# A nanobody against very short patch repair endonuclease

The target is very short patch repair endonuclease from Oxalobacteraceae, possibly a single domain of it. The site combines helices, strands and a long loop near the C-terminus.

Target sequence: MIDIVDKLVRSRMMAANKAKNTKPELLLRRFLHGKGFRYRIHVRSLPGSPDLVLAKYNLVIFVHGCFWHQHVGCRFATTPDERREQWQAKFAGTLARDAQHITALRQGGWRVFLIWECGLTKGQAGQSLEWLPEAVRDASLDFISWPEPAVGLSKRST

Starting nanobody sequence: QVQLQESGGGLVQAGDSLRLSCTTSGSISLIQTMGWFRQAPGEEREFGASIRRFGSTEYADSVKGRFTISRDNAKNTVYLQMNSLKAEDTAVYYCAAKTYNIRTLTGTFDYWGQGTQVTVSS

Structure prediction before any mutation:
Amino acid sequence: MIDIVDKLVRSRMMAANKAKNTKPELLLRRFLHGKGFRYRIHVRSLPGSPDLVLAKYNLVIFVHGCFWHQHVGCRFATTPDERREQWQAKFAGTLARDAQHITALRQGGWRVFLIWECGLTKGQAGQSLEWLPEAVRDASLDFISWPEPAVGLSKRST
Amino acid sequence: QVQLQESGGGLVQAGDSLRLSCTTSGSISLIQTMGWFRQAPGEEREFGASIRRFGSTEYADSVKGRFTISRDNAKNTVYLQMNSLKAEDTAVYYCAAKTYNIRTLTGTFDYWGQGTQVTVSS
Repeated sequence: MIDIVDKLVRSRMMAANKAKNTKPELLLRRFLHGKGFRYRIHVRSLPGSPDLVLAKYNLVIFVHGCFWHQHVGCRFATTPDERREQWQAKFAGTLARDAQHITALRQGGWRVFLIWECGLTKGQAGQSLEWLPEAVRDASLDFISWPEPAVGLSKRST
Repeated sequence: QVQLQESGGGLVQAGDSLRLSCTTSGSISLIQTMGWFRQAPGEEREFGASIRRFGSTEYADSVKGRFTISRDNAKNTVYLQMNSLKAEDTAVYYCAAKTYNIRTLTGTFDYWGQGTQVTVSS
């Protein structure tokens, strides 16, 4: 008897691990390198194993897949209809771990940038990273989650 | 904690312009989006305009082309330039901040100013 849900969860976890050095992550690294920044990658000794560590700026960067990490308000943060409760429980666990890692990093004095893959892919309106070099240098910016999705807003009817 | 203070409201004639200001203070590093909402008497509060931390803007259809949201980061101030005002723009205008909650990894408009009255007479 095969537990299809457990297999799907393991497959998604293996794909997420294999996603280190993903095309969006490489785009970000090339951008920062082209702007003259030095960084270490995939530092496992820090909470959540940040994708980039810019030690000069006391900064860690996570590159988050919008589906797996559930980018709230993003069109790519969907929940599959099949086995919906099991997916919701899995996502809740991921969100709890992400929040725990970010909290631990910030308590350790790290600045934390969450950069969502929807802002890094060509198919997502091509949002610019030109804000990033100045933000890295600005020590007062101790947390960023970018890009912010459009907010569903009620329109007043006349 | 984030504190918001609106200013610039008042009484104007239809067709006039008015600029609202909203100054922020406190824990501003968690602010994702600044917004202007409005509430006419007897109506629900409705979205007017927003500006994200890194510059992108959004407008309600009823004000698009007439209102412009902008920001001066040095002053921690967001502006709403309101042109070609109409009687239906009469409302209390609220500045709001959408902040990121680290515990839930969500952004919500949790901080609101006290509001500033804009009255457009015809």

All structures and binding effects here are computed estimates that only experiments could confirm. Residues are numbered sequentially along each chain, without an antibody numbering scheme. Every mutation is in the binder, and each step is made on and compared with the template, the best design so far.

## The strand and helix facing CDR3

Does p.Arg53Phe/p.Tyr100Asp represent an improvement in predicted binding? No, a large regression. Binder Arg53 only grazes the target, whereas Tyr100 rests against target Phe143 and Ser145. The variant cannot be placed reliably. Exchanging a ring for a short, charged side chain beside a phenylalanine is a plausible cause, although the two mutations cannot be separated.

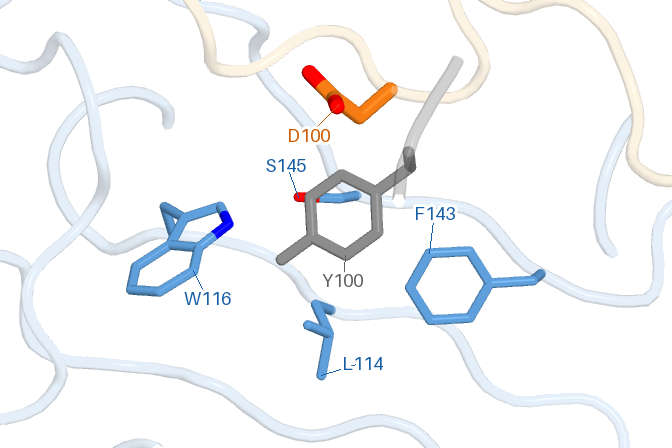
p.Tyr100Asp laid onto the template's pose near target Phe143 and Ser145, with the old side chain gray, the new one orange and target residues blue. In every panel, a dashed line is a polar contact in that particular model; a bond that most other predictions lack is treated as absent in the text.

Is predicted binding enhanced by p.Ser29Lys/p.Leu105Glu? No, it is greatly diminished. In the template, Ser29 hydrogen-bonds to target Asp142, and Leu105 lies along a target helix at Leu95, Asp98 and Ala99. No dependable pose emerges for the variant. Glutamate may suit this largely nonpolar patch poorly, especially with Asp98 there to repel it.

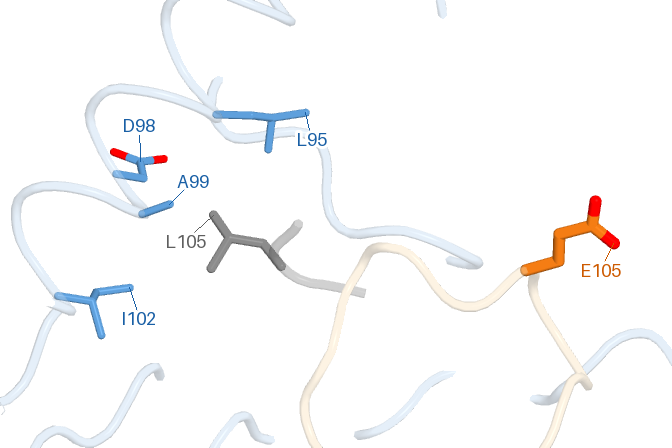
p.Leu105Glu laid onto the template's pose beside target Leu95, Asp98 and Ala99.

True or false: p.Tyr100Glu/p.Leu105Val changes predicted binding very little. False; it deteriorates sharply. Both CDR3 positions touch the target in the template, and the variant's placement is again uncertain. Glutamate probably replaces the ring against target Phe143 no better than aspartate does, and valine may be too short to reach the helix.

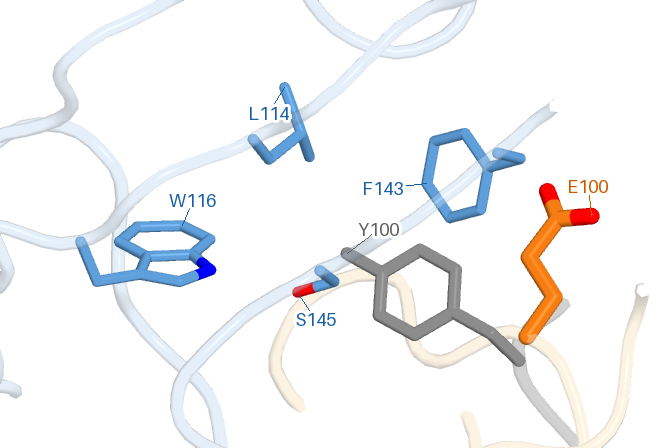
p.Tyr100Glu laid onto the template's pose near target Leu114, Phe143 and Ser145.

## Around target Glu148

Good or bad for predicted binding: p.Ser29Glu/p.Arg52Tyr? Bad. Binder Glu29 loses serine's hydrogen bond to target Asp142, perhaps through charge repulsion. In CDR2, Arg52's bonds to the backbone of target Glu148 and Pro149 give way to a bond from Tyr52 to the Ser145 backbone, with packing against Trp146 and Glu148. The starting design remains the template.

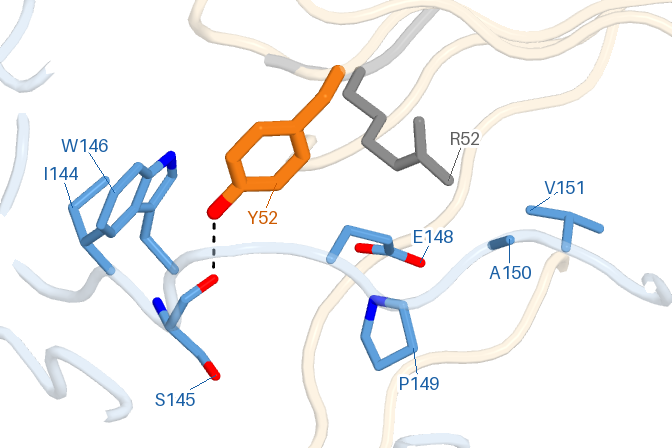
p.Arg52Tyr beside target Ser145, Trp146, Glu148 and Pro149.

Is p.Leu105Met/p.Gly107Tyr a predicted improvement? Yes, and it becomes the template. Binder Met105 keeps leucine's helix contacts and also reaches target Ile102. Gly107 had no lasting contact, but Tyr107 hydrogen-bonds to target His71, Ser145 and the Pro147 backbone, and leans on Glu148 and Pro149. Binder Thr33 also gains a bond to Glu148. Filling unused space with a ring that can hydrogen-bond probably helps, though methionine may share the credit.

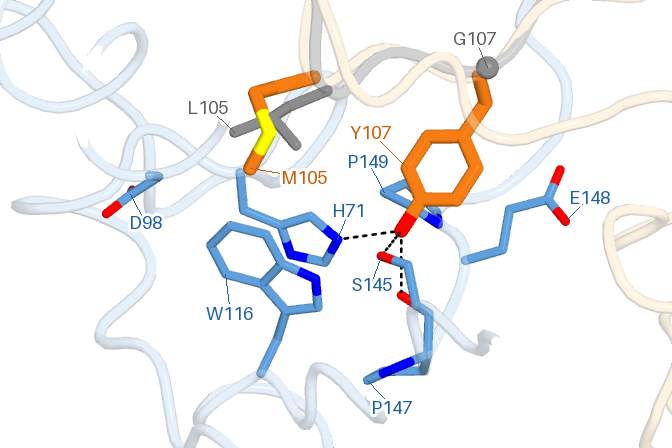
p.Leu105Met/p.Gly107Tyr among target His71, Asp98, Ser145, Glu148 and Pro149.

Does p.Gln32Asn/p.Arg52His enhance predicted binding? Yes, and both mutations carry forward. In CDR1, Asn32 gives up glutamine's bond to the target Ser145 backbone and makes only glancing contact. His52 exchanges arginine's backbone bonds for a hydrogen bond and packing with Glu148 itself, while binder Leu30 settles against target Phe143. A compact polar ring may fit well beside this glutamate.

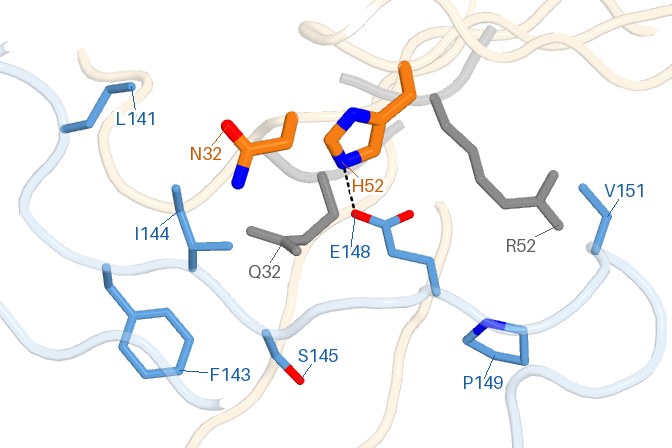
p.Gln32Asn/p.Arg52His near target Phe143, Ser145 and Glu148.

## The loops around target Val72 and Val151

True or false: p.Tyr100Phe/p.Thr106Ile leaves predicted binding much the same. False; it deteriorates. Binder Phe100 retains tyrosine's contacts with target Phe143 and Ser145, while Ile106 keeps threonine's contact with Val72 but loses Arg156. The pose moves, and binder Thr33 loses its bond to target Glu148. The local contacts cast more suspicion on isoleucine, without proving it responsible.

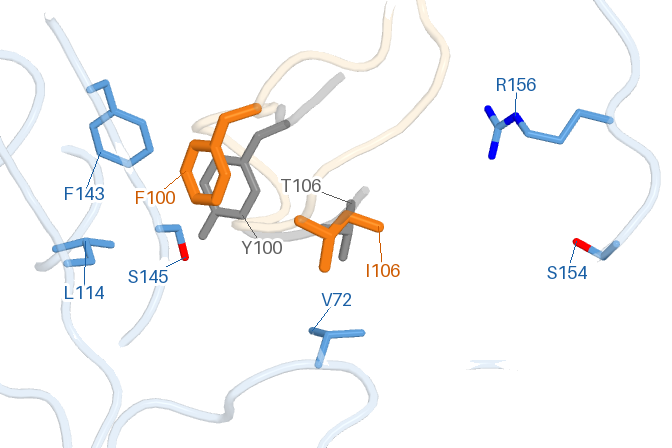
p.Tyr100Phe/p.Thr106Ile with target Val72, Phe143, Ser145 and Arg156.

Is p.Ser50Lys/p.Thr104Val good or bad for predicted binding? Very bad. Binder Ser50 brushes target Val151, and Lys50 finds no stable partner. Thr104's backbone bond to target Arg156 disappears, leaving Val104 barely reaching Val72. The binder shifts and loses contacts with target Phe143, Glu148 and Val151, so the cost may come from disturbing the wider interface.

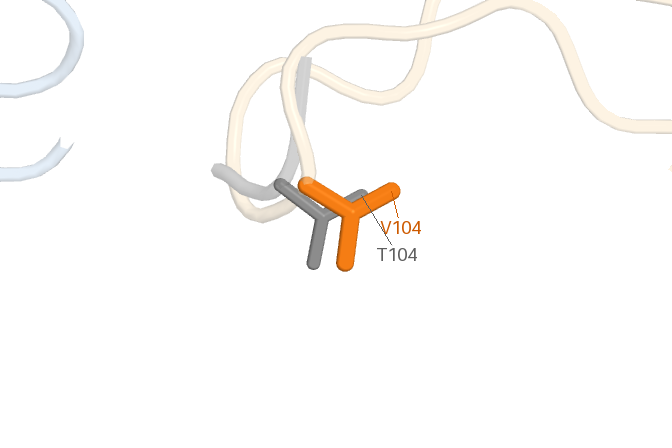
p.Thr104Val, with no target residue close enough to be drawn.

Does p.Glu58Tyr/p.Lys98His represent a predicted improvement? No, a regression. Binder Glu58 touches target Ala150 and Val151 and bonds to the latter's backbone, while Tyr58 retains only Ala150. His98 replaces lysine's salt bridge to target Glu148 with a hydrogen bond and packing. The pose changes and CDR2 loses touch with target Leu141, which may add to the cost of the missing backbone bond.

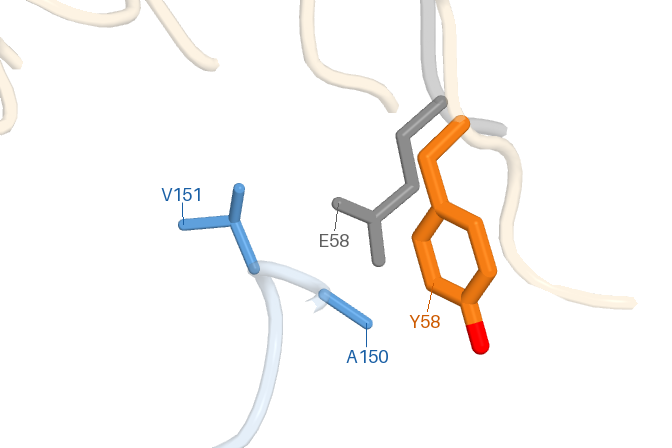
p.Glu58Tyr beside target Ala150 and Val151.

## The aromatic contacts and their neighbours

Is predicted binding enhanced by p.Phe54Trp/p.Tyr107Leu? No, it is strongly diminished. In a shifted pose, binder Trp54 keeps phenylalanine's contacts with target Trp131 and Ile144, but trades Ala135 and Leu141 for Trp146. Tyr107 had been bonding to target Ser145 and Ser154 and touching Val72, Glu148 and Pro149; Leu107 keeps only Glu148. Leucine likely lacks the reach and polar tip this spot favors.

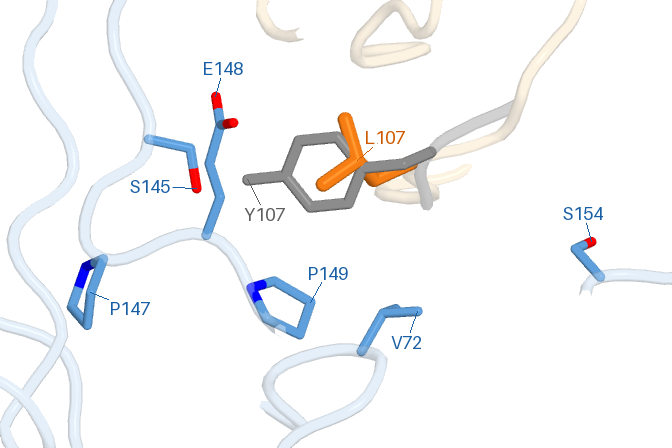
p.Tyr107Leu near target Val72, Ser145, Glu148, Pro149 and Ser154.

True or false: p.Ser29Arg/p.Tyr107Arg has little effect on predicted binding. False; it deteriorates greatly. Binder Ser29 now only skims the target, whereas Tyr107 is extensively engaged. With no trustworthy pose, new contacts cannot be read, but a flexible, charged arginine may be a poor substitute for the ring.

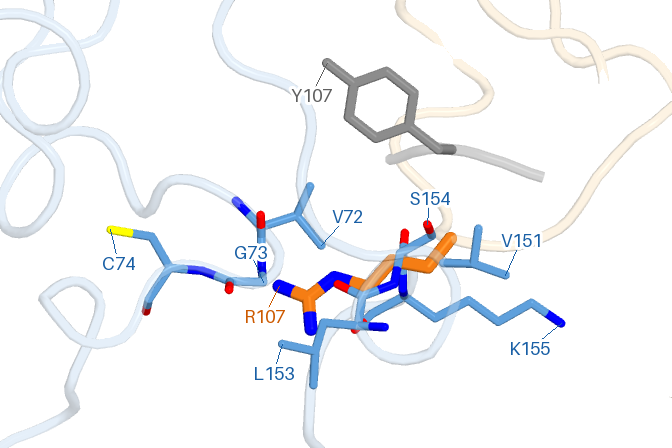
p.Tyr107Arg laid onto the template's pose near target Val72, Leu153 and Ser154.

Good or bad for predicted binding: p.Lys98Ala/p.Tyr100Phe? Good, and this is the new template. Binder Ala98 abandons the salt bridge to target Glu148, while Phe100 keeps Phe143 and Ser145 and adds Leu114. As the pose adjusts, binder Asn32 bonds to Glu148 and His52 to the Ser145 backbone. Removing lysine may free room around the glutamate. Since p.Tyr100Phe fared worse alongside p.Thr106Ile, its effect alone remains unknown.

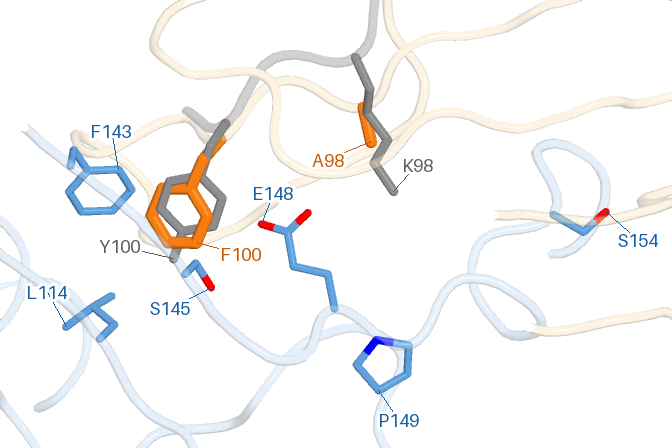
p.Lys98Ala/p.Tyr100Phe near target Leu114, Phe143, Ser145 and Glu148.

Is p.Asn32Glu/p.Tyr107Ala an improvement in predicted binding? No, a large regression. Binder Glu32 loses asparagine's bond to target Glu148, as might be expected between like charges. Ala107 keeps target Leu153 and gains a backbone bond to Arg156, but forfeits tyrosine's bonds to the Val72 and Pro149 backbones and its packing with Val72 and Glu148. Either loss could be costly.

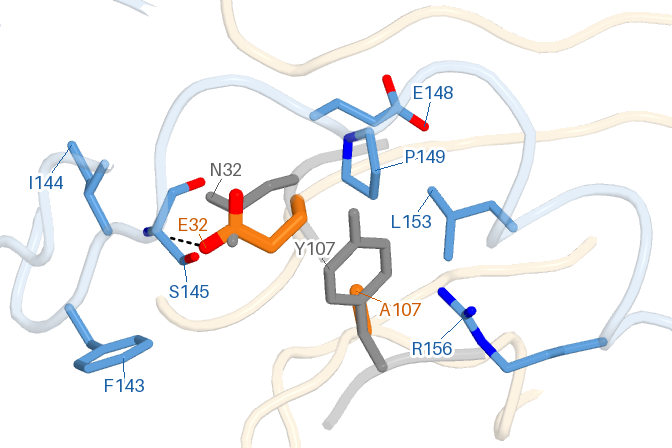
p.Asn32Glu/p.Tyr107Ala near target Ser145, Glu148, Leu153 and Arg156.

Does p.Thr33Lys/p.Ile102Gln enhance predicted binding? No, it diminishes it severely. In the template, Thr33 bonds to target Glu148, and the binder's Ile102 nestles against the target's Ile102, Arg106 and Phe143. The variant has no reliable placement. Lysine may be too long for threonine's spot, and glutamine too polar for isoleucine's.

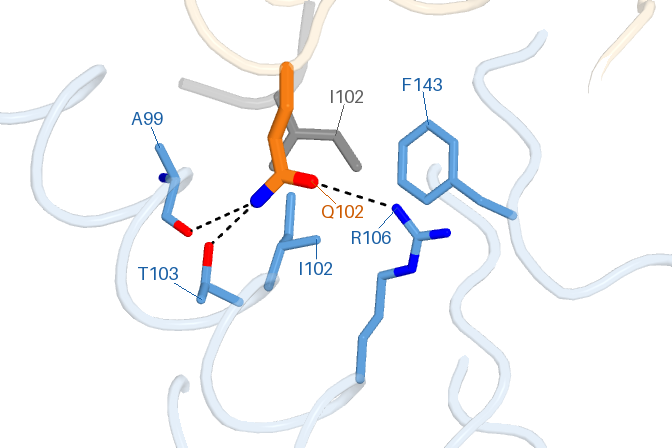
Binder p.Ile102Gln laid onto the template's pose beside target Ile102, Arg106 and Phe143.

True or false: p.Ser50Arg/p.Tyr107Phe barely alters predicted binding. False; it deteriorates sharply. Binder Ser50 scarcely meets target Ala150, while Arg50 bonds to the Pro149 backbone. Phe107 loses tyrosine's bonds to that backbone and to Val72, and touches only Glu148. This suggests that the hydroxyl matters, although crowding by arginine could contribute.

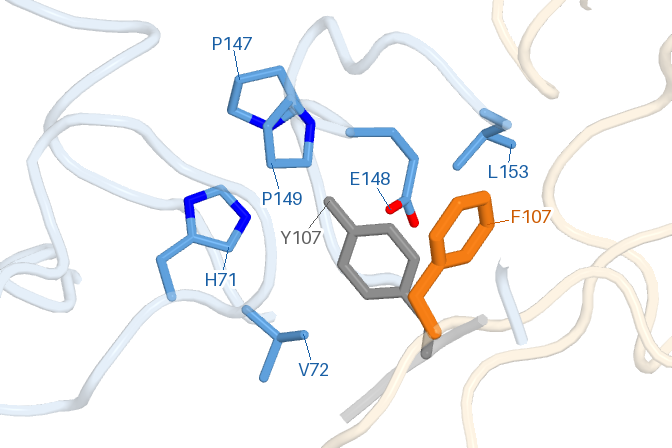
p.Tyr107Phe near target Val72, Glu148, Pro149 and Leu153.

## What this target wants from a binder

The best design is p.Gln32Asn/p.Arg52His/p.Lys98Ala/p.Tyr100Phe/p.Leu105Met/p.Gly107Tyr. It is predicted to bind far better than the starting nanobody, with a confidently modelled interface.

Its sequence: QVQLQESGGGLVQAGDSLRLSCTTSGSISLINTMGWFRQAPGEEREFGASIHRFGSTEYADSVKGRFTISRDNAKNTVYLQMNSLKAEDTAVYYCAAATFNIRTMTYTFDYWGQGTQVTVSS

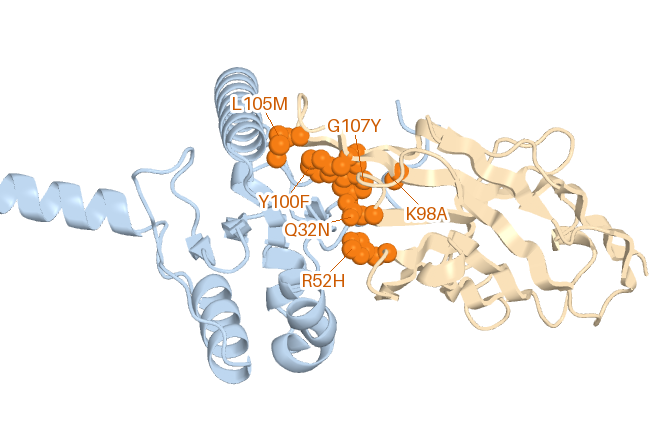
The whole final complex, with the target pale blue, the binder pale orange and side chains that differ from the start as orange spheres.

Because mutations came in pairs, individual preferences are inferences. The predictions favor nonpolar binder side chains over the target's helices and strand: Leu30, Phe100 and Ile102 around target Phe143, Phe54 against Trp131 and Ile144, and Met105 along the helix bearing Leu95.

Around target Glu148, they favor compact polar groups at binder positions 32, 33 and 52, with room left by Ala98, so the salt bridge appears dispensable. Binder Tyr107 bridges the loops carrying target Val72 and Pro149, apparently needing both ring and hydroxyl, while binder Glu58 holds the backbone near target Ala150.

The predictions argue against acidic side chains at binder positions 29, 32, 100 and 105, long basic ones at 29, 33 and 50, and a polar one at 102. Every variant that replaces Tyr107 is predicted to bind far worse.